Scientist: The target is a MaoC family dehydratase from a Chloroflexota bacterium.

Target sequence: MTDDLITEAMRGAIGRPSPPVTYDIEKGHIRRFVEAIGDANPLYRDGSAARAGRHGGIIAPPTFLRALNPAPLPVSPFQFGRLKPGFDAGSEWDYYHPVMAGDRITVTAVVEGYETRPGRNATLVFISILNTYTNQRGETVATQRSRSVLLGEQS

Starting minibinder: MKLKENEIKVTFNEDGTLTVIEPFSLIEKAKEIEKQFIGELKMASEEELEKLKGIETIFRFKN

The two are predicted to dock like this:
Amino acid sequence: MTDDLITEAMRGAIGRPSPPVTYDIEKGHIRRFVEAIGDANPLYRDGSAARAGRHGGIIAPPTFLRALNPAPLPVSPFQFGRLKPGFDAGSEWDYYHPVMAGDRITVTAVVEGYETRPGRNATLVFISILNTYTNQRGETVATQRSRSVLLGEQS
Amino acid sequence: MKLKENEIKVTFNEDGTLTVIEPFSLIEKAKEIEKQFIGELKMASEEELEKLKGIETIFRFKN
């Protein structure tokens, strides 16, 4: 009997990029985001102040990319077999370049792997997903590596 | 675990508060990140807030 909680579909998704999703980054979009969170930093709002600043234009705040929807998962919950949705286990963001108004940001997601651990009430299956944010110049501006937990057999 | 010189860590605590840990060189960036997280929490539903408890997010700045 194969008791592996990780399905064949899940394994096949490792290393397979999702279909890309592309966002045009506009001044108005940045402004609405920063107004909603109450940030008055002129680098995000005022083209003149931003052009005088280090970056030469209006930048998006660091967390702006978190507000963009990630690319669709390369494996759907329907393919998890006996595993049930659990919880978010955090993420790590790496920022390489600022994101500017006028950029076109493409997001892709890939499953990096799975890790099974015993839990107190269930077997835990960690899924690690890498989201890569690439600009129109082909530069990776940021990555987000997230971990989520799927719940296996309960005891 | 020791926070690296280019890292900011944000934890959404079990009591609903935020903990932000940053090196000296990133104090201003950490203030901006904290403000943005507070704004996100104001927009979150009770159910969404419950799902955030215990989550850690690390921000690393490479340049």

All structures and effects on binding here are computed predictions, not measurements.

The first round is G39N/I55V. Does it raise binding?

Colleague: It does, in the prediction, and the pair becomes the current lead. In the binder's first helix, Gly39 only grazes target Ile37, whereas Asn39 has a side chain to rest against it. In the third strand, Val55 meets target Asp88 just as isoleucine does, while binder Gln36 loses contact with target Pro61. The added packing may help, but neither swap is tested alone.

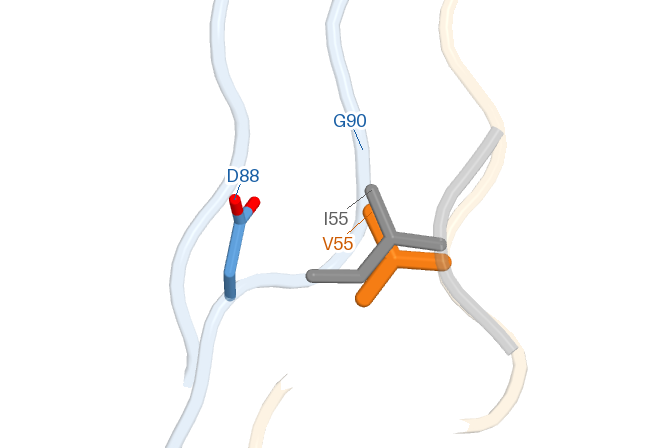
I55V beside target Asp88 and Gly90, with the old side chain gray, the new one orange and target residues blue. Dashes in these pictures mark polar contacts in a single prediction; some don't hold up in repeat predictions, and the text doesn't count them.

Scientist: With I58L, is binding tightened or loosened?

Colleague: Tightened, by the look of the prediction, so Leu58 is kept. Either residue in this third-strand position makes backbone hydrogen bonds with target Ser91 and Trp93 and lies against target Glu92. Leucine's shape may fit better, but the unchanged contacts don't explain the gain.

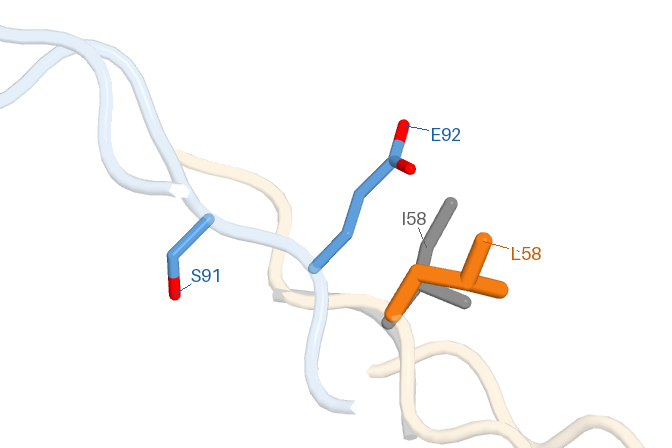
I58L with target Ser91 and Glu92.

Scientist: If K35R/R60K/F61Y goes in, is the complex more or less stable?

Colleague: Far less stable, as modelled, so the current lead stays. In the lead, helix residue Lys35 touches target Ile37. On the strand, Arg60 forms salt bridges with target Glu92 and Asp94, and Phe61 sits against target Pro62 and Tyr95. The variant cannot be placed reliably, so which of these conservative-looking swaps does the harm is unclear.

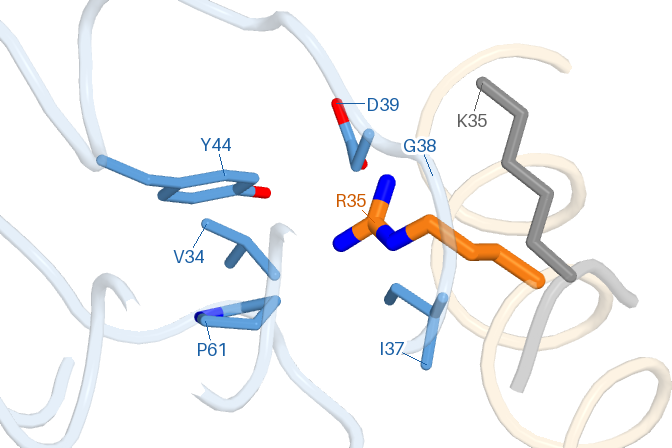
K35R laid onto the earlier design's pose, near target Ile37, Gly38 and Asp39.

Scientist: Evaluate K62H: better binder, worse binder, or equivalent?

Colleague: A better predicted binder, and the new lead. In the loop after the binder's third strand, His62 trades lysine's salt bridge with target Asp94 for a hydrogen bond. It keeps the packing against target Asp94, Tyr95 and Tyr96 and the backbone bond to Tyr95, though binder Phe59 loses touch with target Thr63. A compact ring may suit this aromatic patch better than a flexible chain.

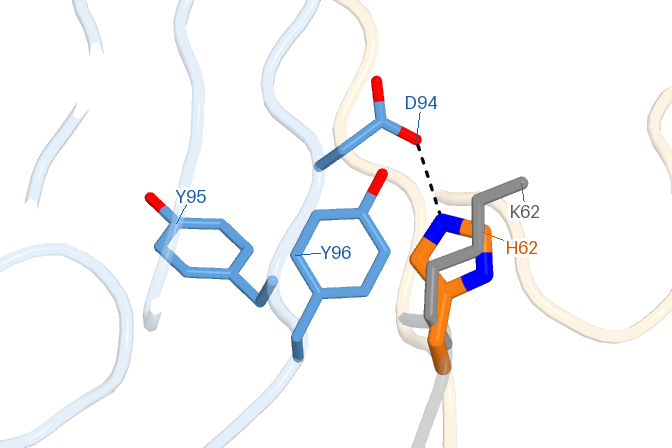
K62H with target Asp94, Tyr95 and Tyr96.

Scientist: Could you say whether F37W/R60I is favourable for binding?

Colleague: No, it is predicted to be strongly unfavourable, and is dropped. Helix residue 37 leans on target Arg66 with either ring. Binder Ile60 retains the backbone bonds to target Trp93 and Tyr95 but cannot form salt bridges with Glu92 and Asp94. Losing those plausibly outweighs new packing by binder Thr57 and Phe59, although the bulkier tryptophan may share the blame.

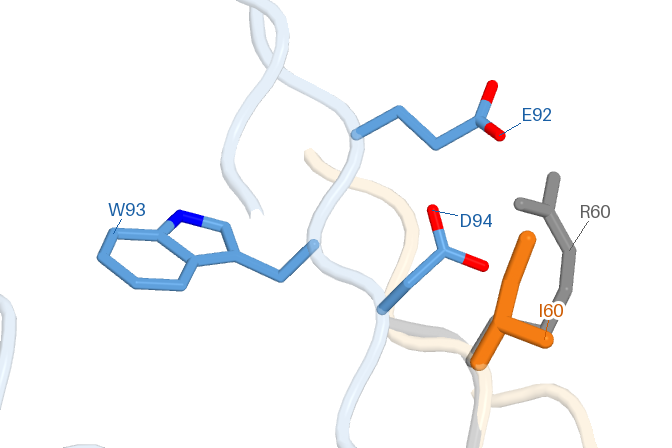
R60I with target Glu92, Trp93 and Asp94.

Scientist: Say whether Q36M/F61G raises binding.

Colleague: It doesn't; it sharply lowers predicted binding, and the lead stands. Binder Gln36 touches target Phe33 and hydrogen-bonds to target Thr63, while binder Phe61 covers target Pro62 and Tyr95. No dependable arrangement emerges for the variant. Methionine is a poor hydrogen-bond partner, and glycine removes the ring and tends to loosen strands, so either could contribute.

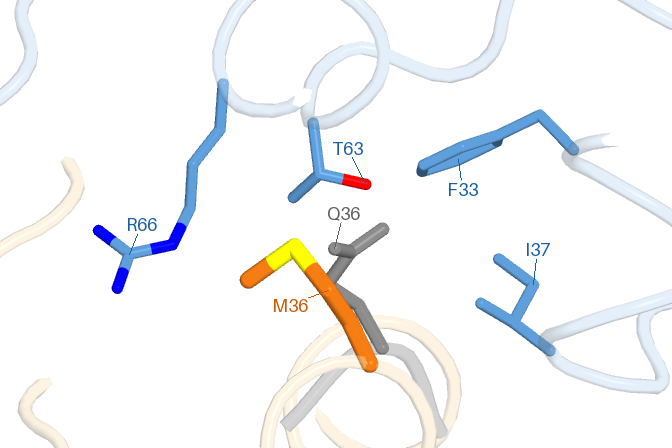
Q36M among target Phe33, Ile37, Thr63 and Arg66.

Scientist: Does K35A tighten or loosen binding?

Colleague: Seemingly neither, in the prediction, so the lead keeps Lys35. Alanine still reaches target Ile37 from the helix, suggesting that lysine's length and charge add little here.

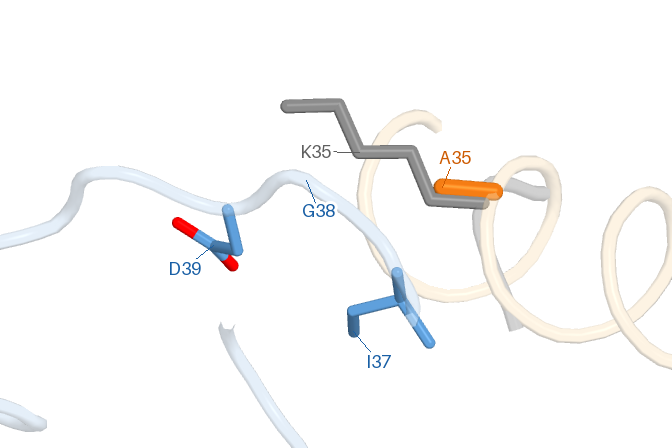
K35A beside target Ile37, Gly38 and Asp39.

Scientist: With E32D, would the complex be more or less stable?

Colleague: About equally stable, as computed, and the swap is left out. Both acids at this helix position touch and hydrogen-bond to target Tyr44, and both sit near the like charge of target Asp39. Binder Lys35 gains a salt bridge to that aspartate, and binder Thr57 meets target Ser91, without evident benefit.

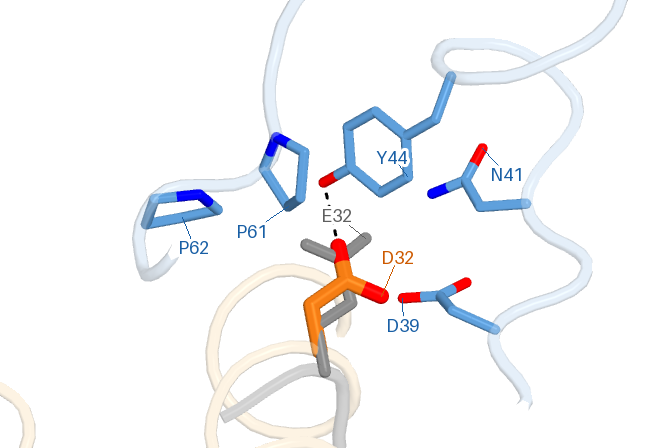
E32D near target Asp39, Asn41 and Tyr44.

Scientist: Is the K29F binder better, worse, or equivalent?

Colleague: Equivalent, by prediction, so the lead is unchanged. In the first helix, Lys29 only brushes target Pro62, while Phe29 settles against it. Aromatic rings often pair well with proline, but this extra contact appears to buy nothing.

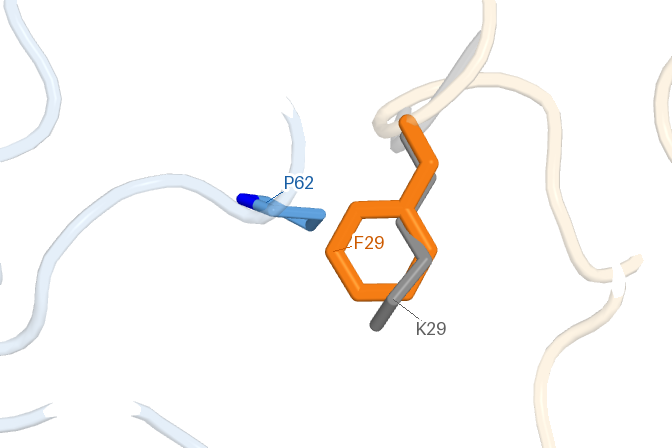
K29F beside target Pro62.

Scientist: Is L58E a favourable change?

Colleague: No, it is modelled as unfavourable, and Leu58 stays. The backbone bonds to target Ser91 and Trp93 survive, but the side chain lying against target Glu92 now shares its negative charge. Repulsion is the likely cost.

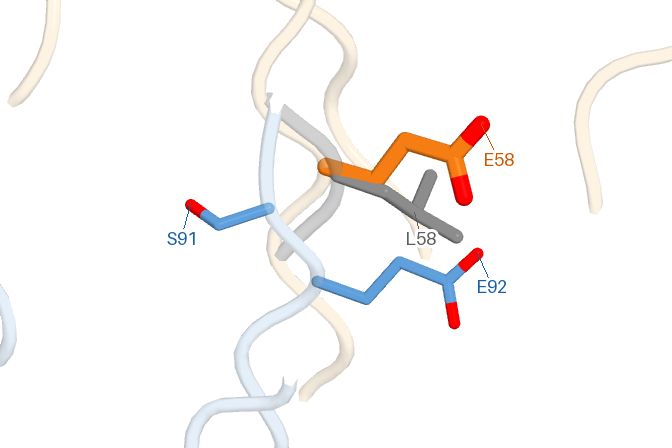
L58E with target Ser91 and Glu92.

Scientist: Does E32L/I33P/K35F raise binding?

Colleague: It doesn't; predicted binding falls steeply, and none is kept. In the lead's helix, Glu32 hydrogen-bonds to target Tyr44, Ile33 contacts target Thr63, and Lys35 contacts target Ile37. The variant has no trustworthy placement. Proline may disrupt the helix, but its effect cannot be separated from replacing the charged residues with hydrophobic ones.

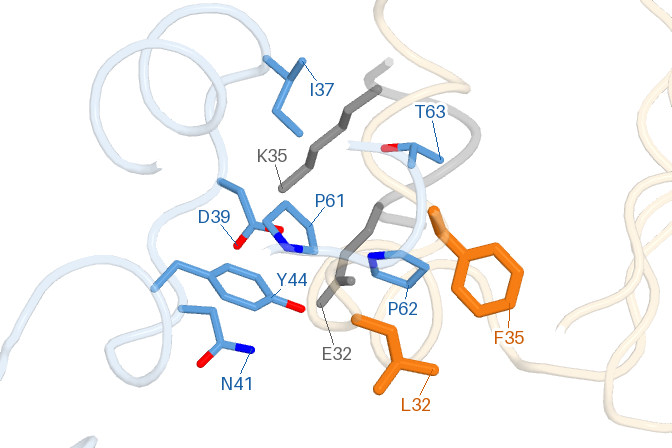
E32L/K35F laid onto the earlier design's pose, near target Ile37, Asp39 and Tyr44.

Scientist: With E32P alone, is binding tightened or loosened?

Colleague: Greatly loosened, the prediction suggests, so the lead holds. Proline cannot reproduce binder Glu32's hydrogen bond to target Tyr44, and it lacks the backbone amide hydrogen that a helix relies on. Distortion is a reasonable inference, though the complex is too uncertain to show it.

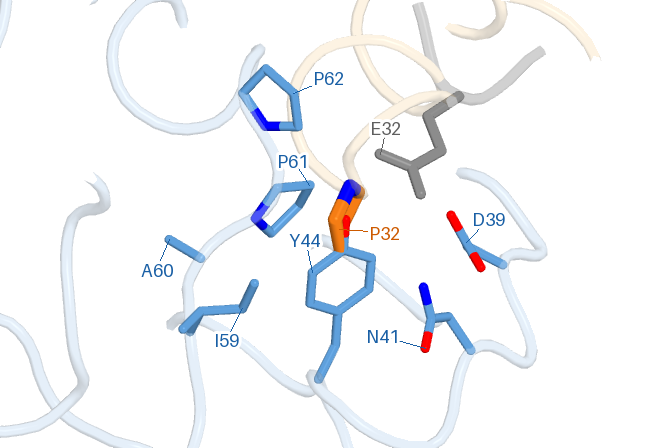
E32P laid onto the earlier design's pose, near target Asp39, Tyr44 and Pro61.

Scientist: If E32N/Q36F goes in, is the complex more or less stable?

Colleague: More stable, as modelled, and this becomes the current lead. Binder Asn32 gives up target Tyr44 but hydrogen-bonds to target Asp39, where glutamate brings a like charge. It also bonds to the side chain and backbone of target Thr63 and nestles against Pro61 and Pro62. Binder Phe36 loses glutamine's hydrogen bond to target Thr63 but spreads across target Phe33, Ile37, Thr63 and Arg66.

Elsewhere, binder Lys35 gains contact with target Gly38, while target Arg66 loses its salt bridge with binder Glu40 and its contact with binder Phe59. Reduced repulsion and broader packing could both help, but their shares are unknown.

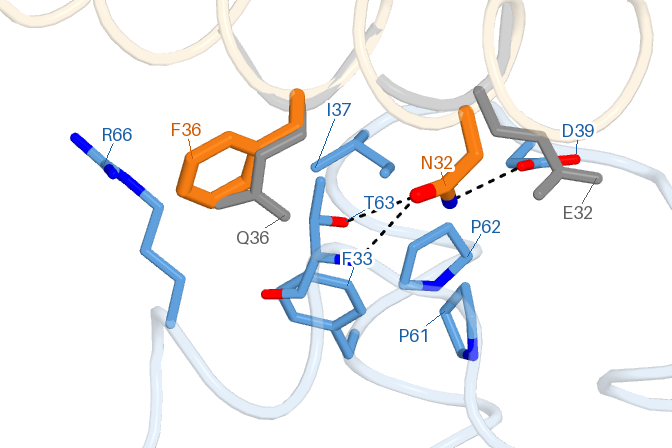
E32N/Q36F among target Phe33, Ile37, Asp39, Pro62, Thr63 and Arg66.

Scientist: Evaluate F24P: better, worse, or equivalent?

Colleague: Equivalent in predicted binding, and not carried forward. Neither residue in this binder loop makes lasting contact with the target, and a loop probably accommodates proline more easily than a helix does.

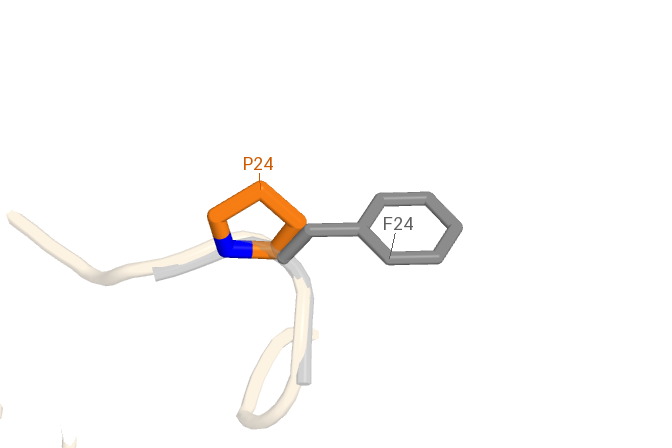
F24P in the binder, with no target residue close enough to be drawn.

Scientist: Could you say whether V10A/K35A/E56Q is favourable?

Colleague: Yes, it is predicted to be favourable, and all three join the lead. Binder position 10, in the first strand, has no persistent target contact either way. Binder Ala35 keeps target Ile37 but lets go of Gly38 and Asp39. In the third strand, Gln56 preserves the backbone bond to target Ser91, and back on the helix Asn32 gains packing against target Thr63. These small shifts don't clearly explain the improvement.

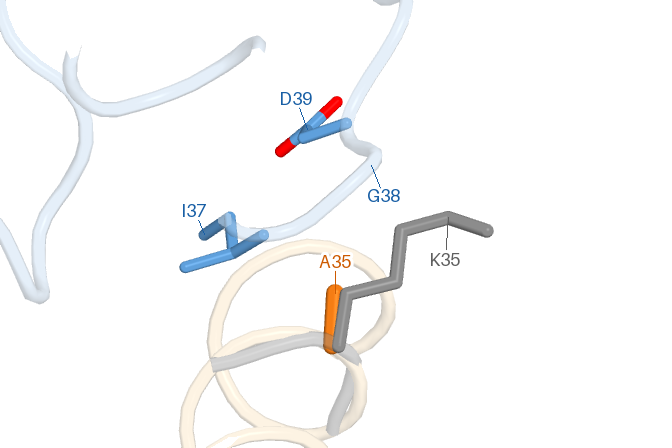
K35A with target Ile37, Gly38 and Asp39.

Scientist: Say whether A35P raises binding.

Colleague: It doesn't; it lowers computed binding drastically, so Ala35 stays. Alanine supports the binder's helix while touching target Ile37. With proline, no credible bound position emerges, probably because the helix is disturbed, as suspected for E32P.

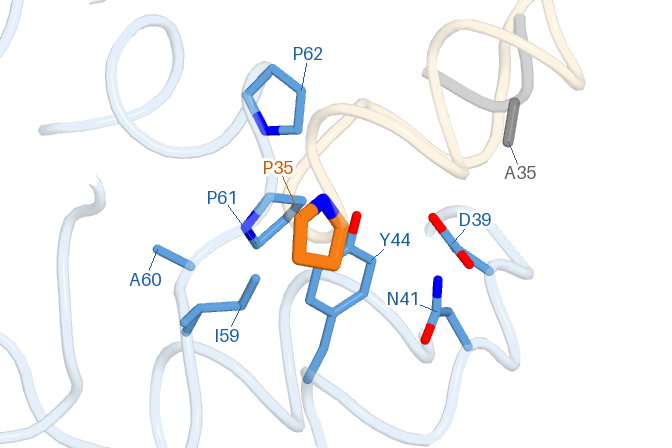
A35P laid onto the earlier design's pose, with target Asp39, Tyr44 and Pro61.

Scientist: Does Q56E tighten or loosen binding?

Colleague: Seemingly neither, as predicted, and the lead keeps Gln56. Both residues bond to target Ser91 through the backbone. This reversal suggests that E56Q contributes little to the earlier gain. K35A alone is also neutral, though in an older lead, and V10A is never isolated, so the source remains open.

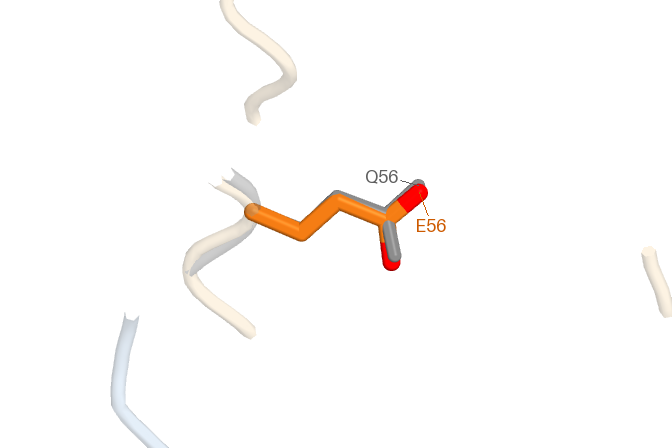
Q56E in the binder, with no target residue near enough to be drawn.

Scientist: Which design is best overall?

Colleague: The current lead, carrying V10A/E32N/K35A/Q36F/G39N/I55V/E56Q/I58L/K62H. It is predicted to bind far better than the starting design, with a confidently modelled interface.

Final sequence: MKLKENEIKATFNEDGTLTVIEPFSLIEKAKNIEAFFINELKMASEEELEKLKGVQTLFRFHN

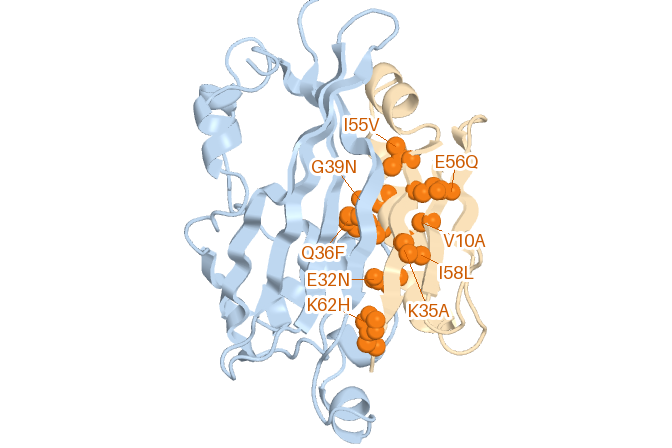
The whole final complex, with the target pale blue, the binder pale orange and side chains that differ from the start as orange spheres.

Scientist: What does this target want from a binder?

Colleague: The predictions favour a strand and its adjoining loop, binder positions 56 to 62, pairing backbone to backbone with target Ser91, Trp93 and Tyr95. They prefer leucine at 58, beside target Glu92, and histidine at 62, against target Asp94, Tyr95 and Tyr96. Binder Arg60, bridging the target's acids, and Phe61, covering target Pro62 and Tyr95, look worth keeping, although they are only ever changed alongside other residues.

On the binder's helix, the favoured combination is a neutral hydrogen-bonding side chain at 32, facing target Asp39 and Thr63, with an aromatic ring at 36, over target Phe33 and Ile37. Alanine suffices at binder position 35, and a ring at 29 adds no apparent benefit. The predictions argue against a negative charge at 58, against stripping the charge from 60 or the ring from 61, and against proline within the binding helix.